A CDR3 loop on a lipocalin-like domain: a worked example in nanobody design

The target is a lipocalin-like domain-containing protein from Pedobacter. The binder, a nanobody, covers a face built mostly of strands, with an apolar center, a stretch of small residues to one side and charged residues around the edges.

Target sequence: MAFVALLFIACNGISQNNITGTYVNHASSEFSVADDTLIVEHDKDHNYLIHRTTKFQVIDEAGKKGRPQHETEEWKAVFDEGSQSMTENRKGRIISFDLTKGILTLENSTYQRIN

Starting binder sequence: QVQLVESGGGLVQAGDSLRLSCAASGRTSSIELMAWFRQAPGKEREFVAAIGWGDGTTYYADSVRGRFTISKDNAKNTVNLRMNSLKSEDTAIYYCAASDRPLGYLFGFPDRYDYWGQGTQVTVSS

A model of the two together, with the target as the first chain:
Amino acid sequence: MAFVALLFIACNGISQNNITGTYVNHASSEFSVADDTLIVEHDKDHNYLIHRTTKFQVIDEAGKKGRPQHETEEWKAVFDEGSQSMTENRKGRIISFDLTKGILTLENSTYQRIN
Amino acid sequence: QVQLVESGGGLVQAGDSLRLSCAASGRTSSIELMAWFRQAPGKEREFVAAIGWGDGTTYYADSVRGRFTISKDNAKNTVNLRMNSLKSEDTAIYYCAASDRPLGYLFGFPDRYDYWGQGTQVTVSS
């Protein structure tokens, strides 16, 4: 029996599913509207892969949206459990998580978890 | 690594002009785009103007078009924002930003920029 209690105590501190998932943000500027998706995937140890897809439409001077376009980025990041945040390796971008609200914050932009 | 330092902010009267400068240092050869953003208390950081580092193409928010002029001096690695006909609505912290990529039509989104200055306060009183 002691296994289940001890294992959950030891294993629950290292759950890989706490922050993985798909996080979305919708934003607009005078020049475009964008739907931004961050897929957070565990790699190994405290290393994570983040797949960013931005789908956007240019806004013309009459306010009409153009054809949908997209861009992708691939990031590597290191997660720190104490701060509940990641540091992205190439640019040092800070990504923080509020797991109780299902929110990812990239710098000052918030993304809502959808799965 | 690029460092950006803004200067030129201050307290002015409505109708006055101000010139902001942003000095870039470090590994500046990678810069493709520089921009100014601003943030008023209680508001989100908003795009003001941008300039392509190579071709000099300029972009302006509608709220500042015709009043503000962005320019660059490649020899000094600086970008400037001349602000004419200032209004109380222009009161904000002004931030310089730079990107290693041209960004296309995503240049209005702050989270796309790689480097940021610490900001300089502009206060316009009536």

Residues are numbered sequentially along each chain. Every structure and every change in binding described here was computed, not measured at the bench, so whether any of these designs truly binds is unknown.

Near the middle of the target's face lie the apolar side chains of F56 and V58, beside T54. The small residues are A27, S28, S29, S32 and A34, with F31 exposed on a neighboring loop. The charged residues are D36 and R52 in one area, and E71, E73, K91 and R93 in another.

In the starting model, the binder's CDR3 did most of the work. Y105 and L106 lay against V58, T54 and F56; F107 met F31; F109 covered the small residues. D100, R101, D111, R112 and D114 paired with target charges, and Y115 hydrogen-bonded to K91. From the framework, F47 touched F31 and D62 met E30. This design was the first current lead.

1. Relative to the current lead, the variant with L106N, F107V and D111W was predicted to bind much worse. In the lead, L106 packed on target T54 and F56, F107 on F31, and D111 formed a salt bridge with R52 while sitting near the like-charged D36. The model could not place the new side chains reliably. One plausible reason is that N106 offered a polar group to an apolar patch. The lead was unchanged.

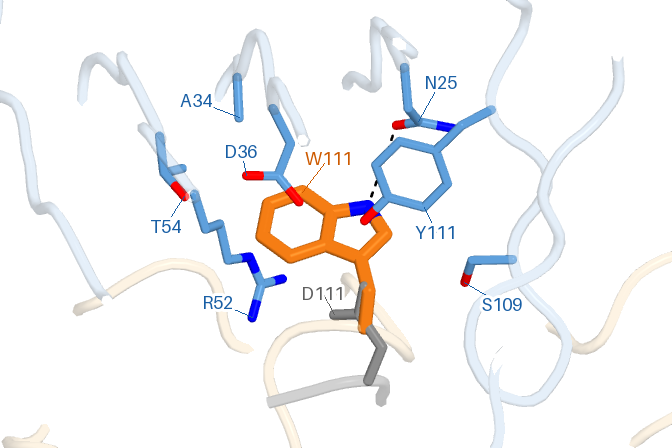
Close-up of D111W, with the old side chain in gray, the new one in orange and target residues, including D36, R52, S109 and Y111, in blue. Throughout, dashed lines are the polar contacts of just the one model drawn; a bond that most other predictions lack is treated as absent in the text.

2. The substitutions F109R and R112E yielded a binder predicted to grip the target far less firmly than the current lead. F109 had covered A27, S28, S29 and A34; R112 had paired with D36 and hydrogen-bonded to T54. No trustworthy arrangement emerged for the replacements. E112 probably suffered from charge reversal, which would set a negative side chain near D36. The lead stood.

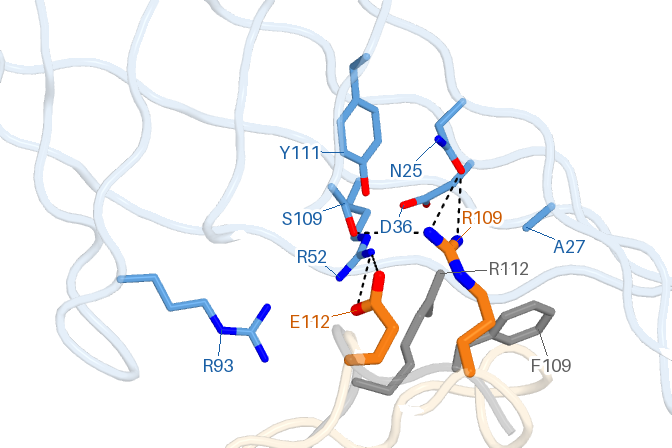
Close-up of F109R and R112E, with target residues A27, D36, R52 and Y111 among those drawn.

3. When L106Y and G108M were put into the current lead, predicted affinity for the target fell sharply. L106 had rested on T54 and F56, while G108, also in CDR3, made only a glancing contact with S29. The variant's own binding pose was uncertain. Both new side chains are larger than the old ones, and the space available may not have suited them. The lead was kept.

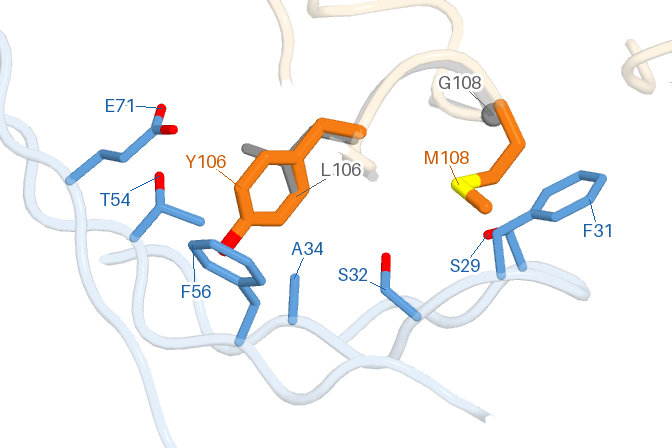
Close-up of L106Y and G108M, laid onto the earlier design's pose, near target residues S29, F31, T54 and F56.

4. With G108S and Y115F, the binder was predicted to hold the target less firmly than the current lead. S108 gained a hydrogen bond to S29 and packed on F31, and F109, D111 and R112 each picked up a neighboring contact. At the end of CDR3, however, F115 lost the hydrogen bond Y115 had made to K91. Phenylalanine lacks the hydroxyl, so that loss may have outweighed the gains, though the pair was not separated. The lead remained.

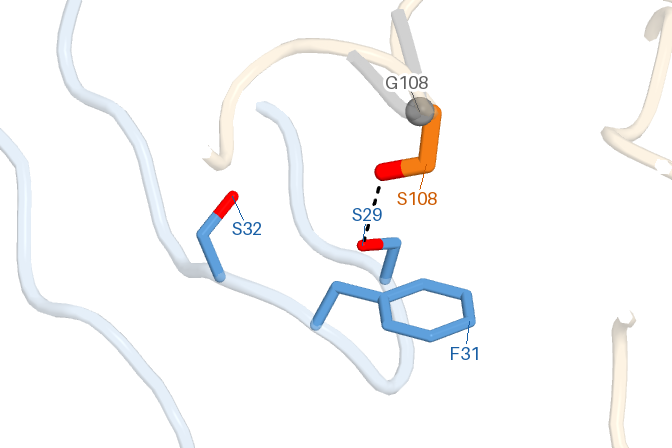
Close-up of G108S beside target residues S29, F31 and S32.

5. What R101K, L106E and F109T did together, basically, was reduce predicted binding greatly relative to the current lead. R101 had formed a salt bridge with E73, L106 had packed on T54 and F56, and F109 had covered the small residues. The new contacts could not be modelled dependably. K101 kept its positive charge, but E106 brought a negative one to an apolar patch, a likely handicap. The lead did not change.

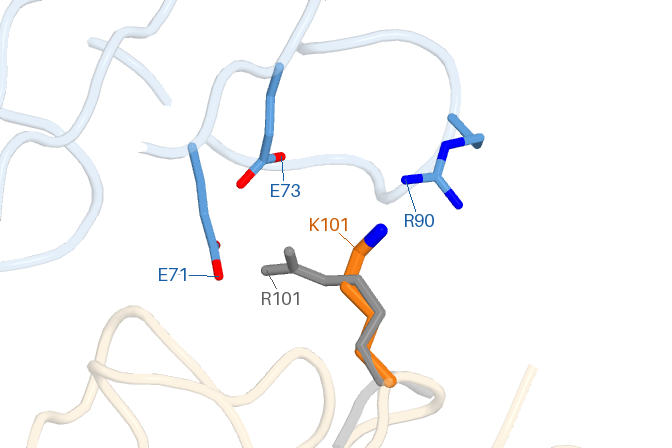
Close-up of R101K, laid onto the earlier design's pose, with target residues E71, E73 and R90.

6. The likely effect of F107D, D111E and Y115L was that predicted binding became much weaker than in the current lead. F107 had packed on F31, D111 had paired with R52, and Y115 had hydrogen-bonded to K91. The modelled interface lost its certainty. D107 replaced an aromatic ring with a charge opposite F31, a probable mismatch, although the three substitutions were tried only together. The lead was retained.

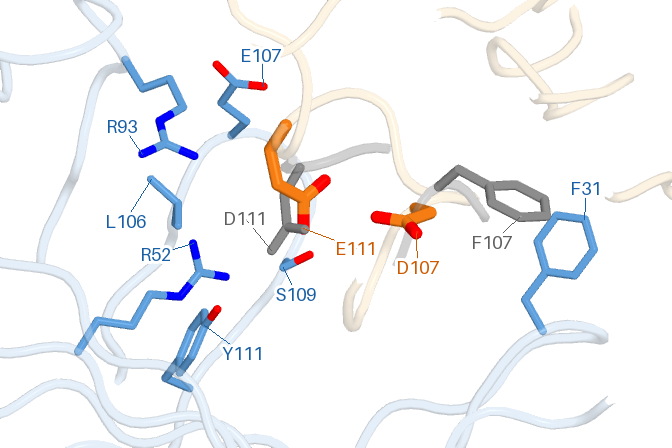
Close-up of D111E and F107D, with target residues F31, R52, S109 and Y111 among those drawn.

7. Relative to the current lead, the variant with Y105F, F107L and D114E was predicted to bind much worse. Y105 had packed on V58 and given S32 a backbone hydrogen bond, F107 had met F31, and D114 had touched K91 and paired with R93. These were conservative changes in shape or charge, yet the predicted placement became unreliable. The known contacts do not explain so large a drop. The lead held its place.

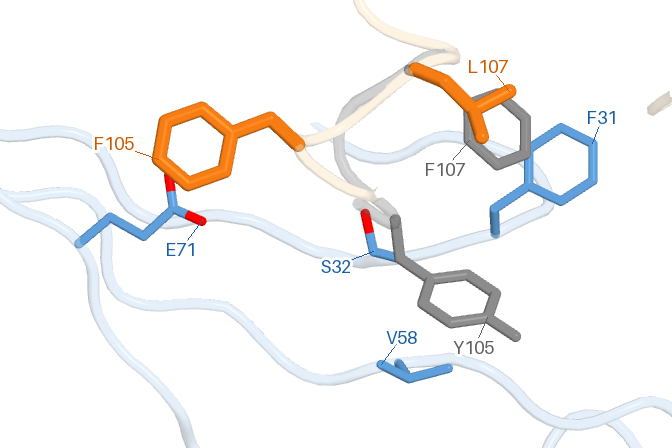
Close-up of Y105F and F107L, laid onto the earlier design's pose, with target residues F31, S32, V58 and E71.

8. The substitutions Y105V and F107Y yielded a binder predicted to grip the target far less firmly than the current lead. They altered the same contacts with V58 and F31, and again the model settled on no dependable pose. Valine is smaller than tyrosine and has no ring, so it may have covered V58 less well. The lead carried on.

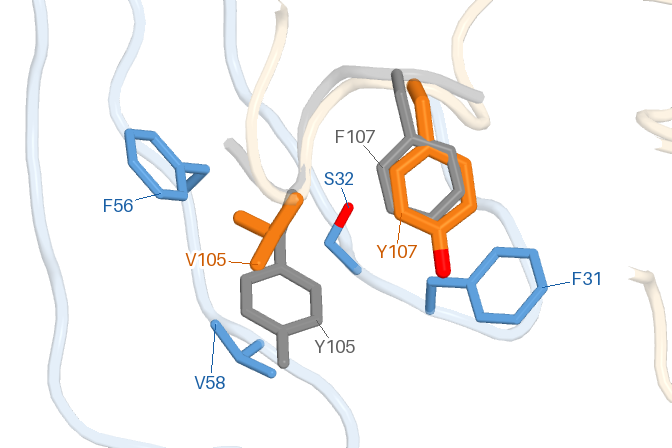
Close-up of Y105V and F107Y near target residues F31, S32, F56 and V58.

9. When G52K, D111N and R112F were put into the current lead, predicted affinity for the target rose. K52, in CDR2, made no steady contact. N111 hydrogen-bonded to D36 and Y111 and, through its backbone, to R52 and S109. F112 gave up the salt bridge with D36 but packed on D36, R52 and T54. The likely benefit was relief from like charges: D111 had sat near D36, and R112 near R52. K52, N111 and F112 were all carried into the new lead.

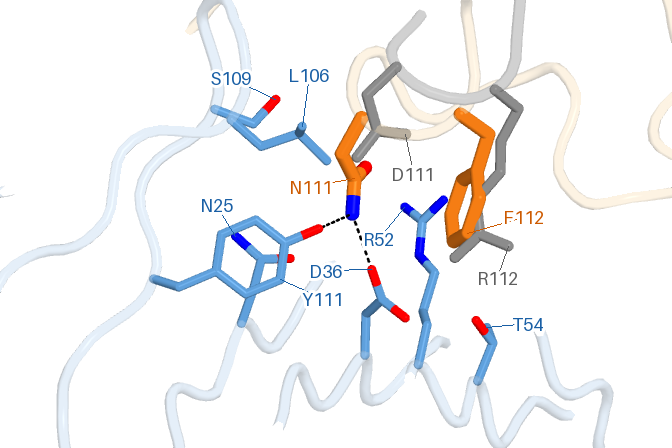
Close-up of D111N and R112F, with target residues D36, R52, T54, S109 and Y111 among those drawn.

10. With F109S, F112Q and D114E, the binder was predicted to hold the target far less firmly than the current lead. In that lead, F109 also reached S32 and V33, F112 lay against D36, R52 and T54, and D114 paired with K91 and R93. The variant's contacts could not be defined with confidence. Serine is much smaller than phenylalanine and probably left the small-residue patch poorly covered. The lead was unaltered.

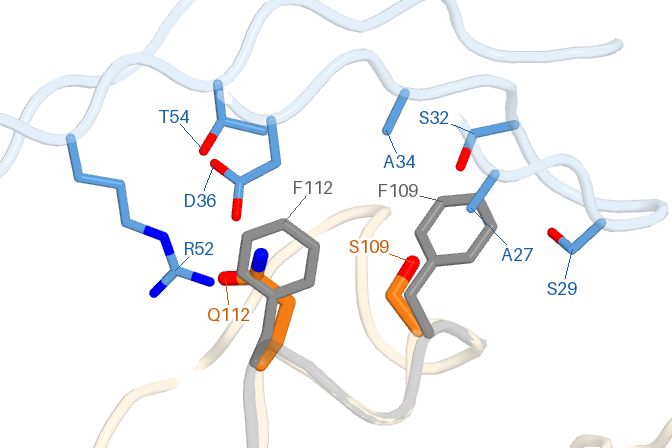
Close-up of F109S and F112Q, laid onto the earlier design's pose, with target residues A27, S29, D36, R52 and T54 among those drawn.

11. What Y105R and F109S did, basically, was reduce predicted binding greatly relative to the current lead. Y105 had packed on V58, and F109 on the patch from A27 to A34. Neither replacement could be positioned securely. R105 brought a positive charge to apolar V58, which may have cost binding, but S109 came with it. The lead persisted.

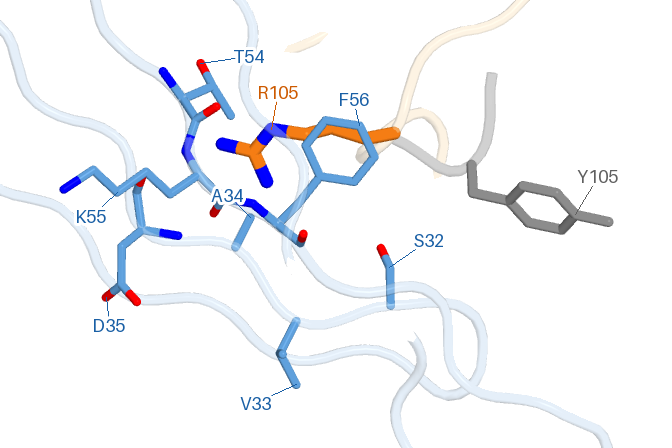
Close-up of Y105R, laid onto the earlier design's pose, with target residues S32, V33, T54 and F56 among those drawn.

12. The likely effect of F107W and N111D was that predicted binding became much weaker than in the current lead. F107 had packed on F31, and N111 had supplied the hydrogen bonds to D36 and Y111. The interface could no longer be predicted with assurance. D111 restored a negative charge near D36, a plausible source of repulsion, while W107 was a bulkier ring. The lead continued.

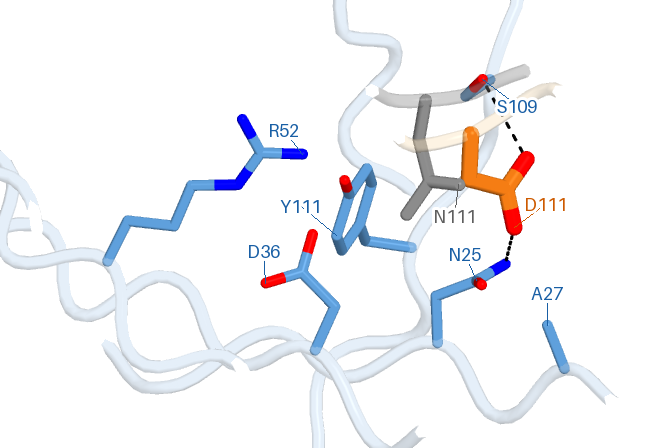
Close-up of N111D, with target residues N25, D36, R52, S109 and Y111 among those drawn.

13. Relative to the current lead, the variant with R101K and F109Y was predicted to bind worse. K101 kept the salt bridge with E73 but lost the one with E71. Y109 still covered most of the small-residue patch and added hydrogen bonds to S32 and to the backbone of S29, S32 and V33. The lost salt bridge may have mattered, but the contacts give a mixed picture. The lead stayed.

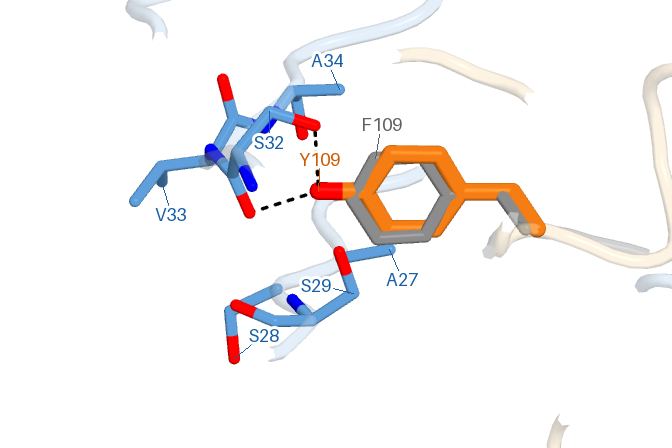
Close-up of F109Y against target residues A27, S28, S29, S32, V33 and A34.

14. The substitutions S99A and G108A yielded a binder predicted to grip the target more firmly than the current lead. Neither original CDR3 residue had a steady contact. A99 gained none, whereas A108 packed on F31, where its methyl group probably added a little apolar contact. Both A99 and A108 passed into the new lead.

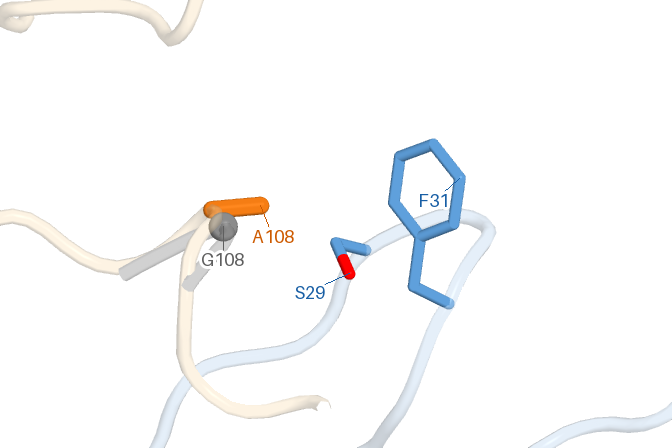
Close-up of G108A beside target residues S29 and F31.

15. When D100N, F107Y and Y115N were put into the current lead, predicted affinity for the target fell sharply. D100 had formed a salt bridge with K91; N100 only grazed it. Y107 still packed on F31, and N115 lost the light contact Y115 had kept with K91. Asparagine carries no charge, so the missing salt bridge is a likely contributor. The lead was not replaced.

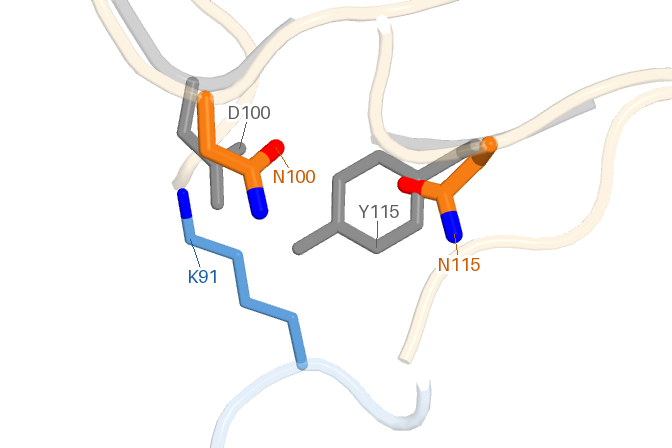
Close-up of D100N and Y115N near target residue K91.

16. With Y105L and D114N, the binder was predicted to hold the target far less firmly than the current lead. L105 retained both the backbone hydrogen bond to S32 and the packing on V58. N114, however, had only slight contact with K91 and R93, where D114 had formed salt bridges. Loss of the negative charge probably contributed. The lead survived.

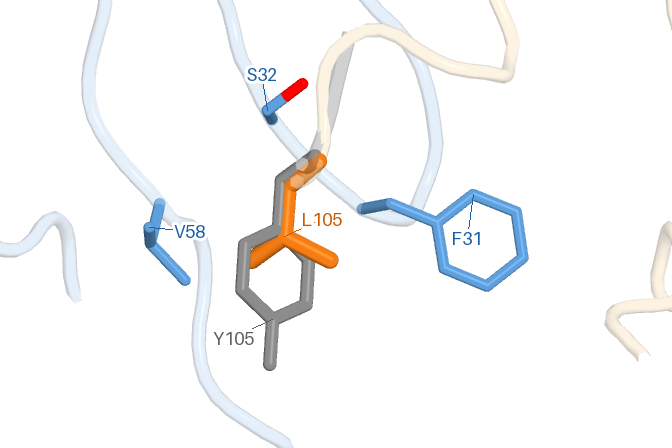
Close-up of Y105L near target residues F31, S32 and V58.

17. What L33D and G104L did, basically, was boost predicted binding relative to the current lead. D33, in CDR1, made no steady contact, as L33 had not. L104, in CDR3, lightly touched F56 and E71. Y59 in CDR2 began packing on F31 as A108 ceased to. These small shifts do not clearly explain the gain. D33 and L104 were both carried into the new lead.

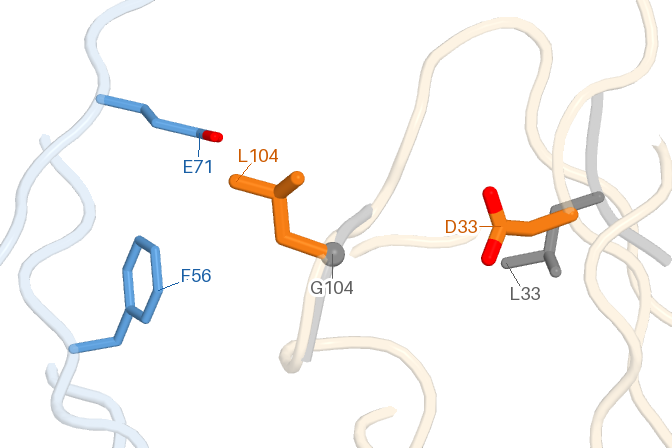
Close-up of G104L and L33D, with target residues F56 and E71.

18. The likely effect of F107M and F112H was that predicted binding became weaker than in the current lead. M107 still packed on F31, and A108 joined it there. H112 hydrogen-bonded to R52 and kept packing on R52 and T54, but no longer on D36. N111 gained a hydrogen bond to D36. Histidine is smaller and more polar than phenylalanine, which may have weakened the packing. The lead was left as it was.

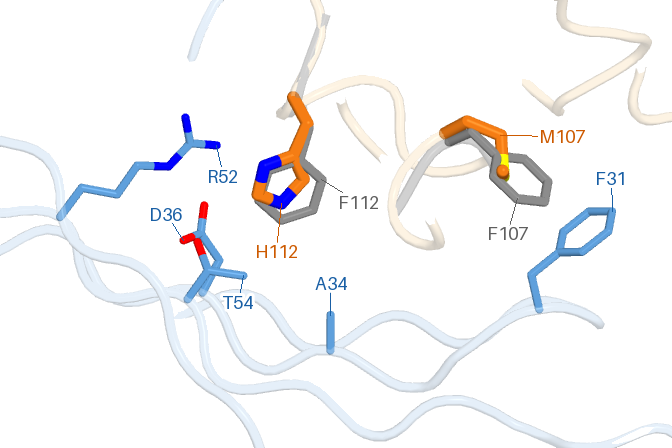
Close-up of F112H and F107M, with target residues F31, D36, R52 and T54 among those drawn.

The best design overall was therefore variant 17, predicted to bind far better than the starting binder. It carried L33D, G52K, S99A, G104L, G108A, D111N and R112F.

Final binder sequence: QVQLVESGGGLVQAGDSLRLSCAASGRTSSIEDMAWFRQAPGKEREFVAAIKWGDGTTYYADSVRGRFTISKDNAKNTVNLRMNSLKSEDTAIYYCAAADRPLLYLFAFPNFYDYWGQGTQVTVSS

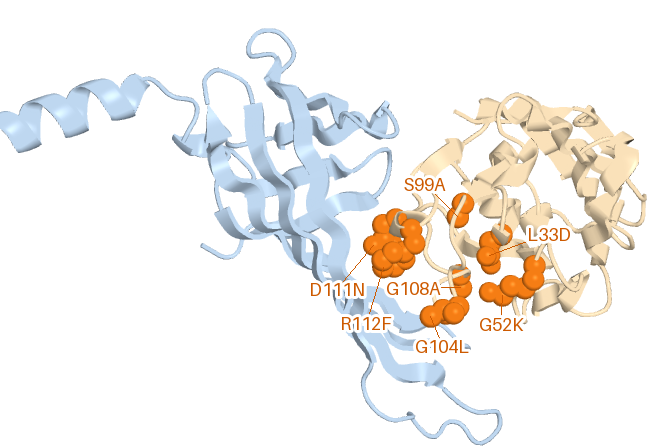
The whole final complex, with the target in pale blue, the binder in pale orange and the side chains that differ from the start as orange spheres.

For this target, the predictions favor a CDR3 that joins an apolar center to charged flanks. At positions 105 and 106, they favor keeping tyrosine and leucine against V58, T54 and F56; every replacement tried there accompanied a large predicted loss. Phenylalanine is favored at 107 against F31 and at 109 over the small-residue patch. Y107 and M107 kept the contact with F31, however, and all changes at 107 and 109 came in combinations, so their separate costs are unknown.

At the flanks, the predictions favor aspartate at 100 and 114 to pair with K91 and R93, and arginine at 101 to reach E71 and E73. Charge alone may not suffice, since variants with E114 or K101 also fared worse in the predictions, always with other changes. Y115 is best kept near K91, on similarly shared evidence.

Beside D36 and R52, the favored pair is an uncharged, hydrogen-bonding asparagine at 111 and a phenylalanine at 112. A small alanine at 108 is compatible with the best design, as is leucine at 104. The main things to avoid are charged or polar side chains against the apolar center, small ones at 109, and acidic ones placed near D36.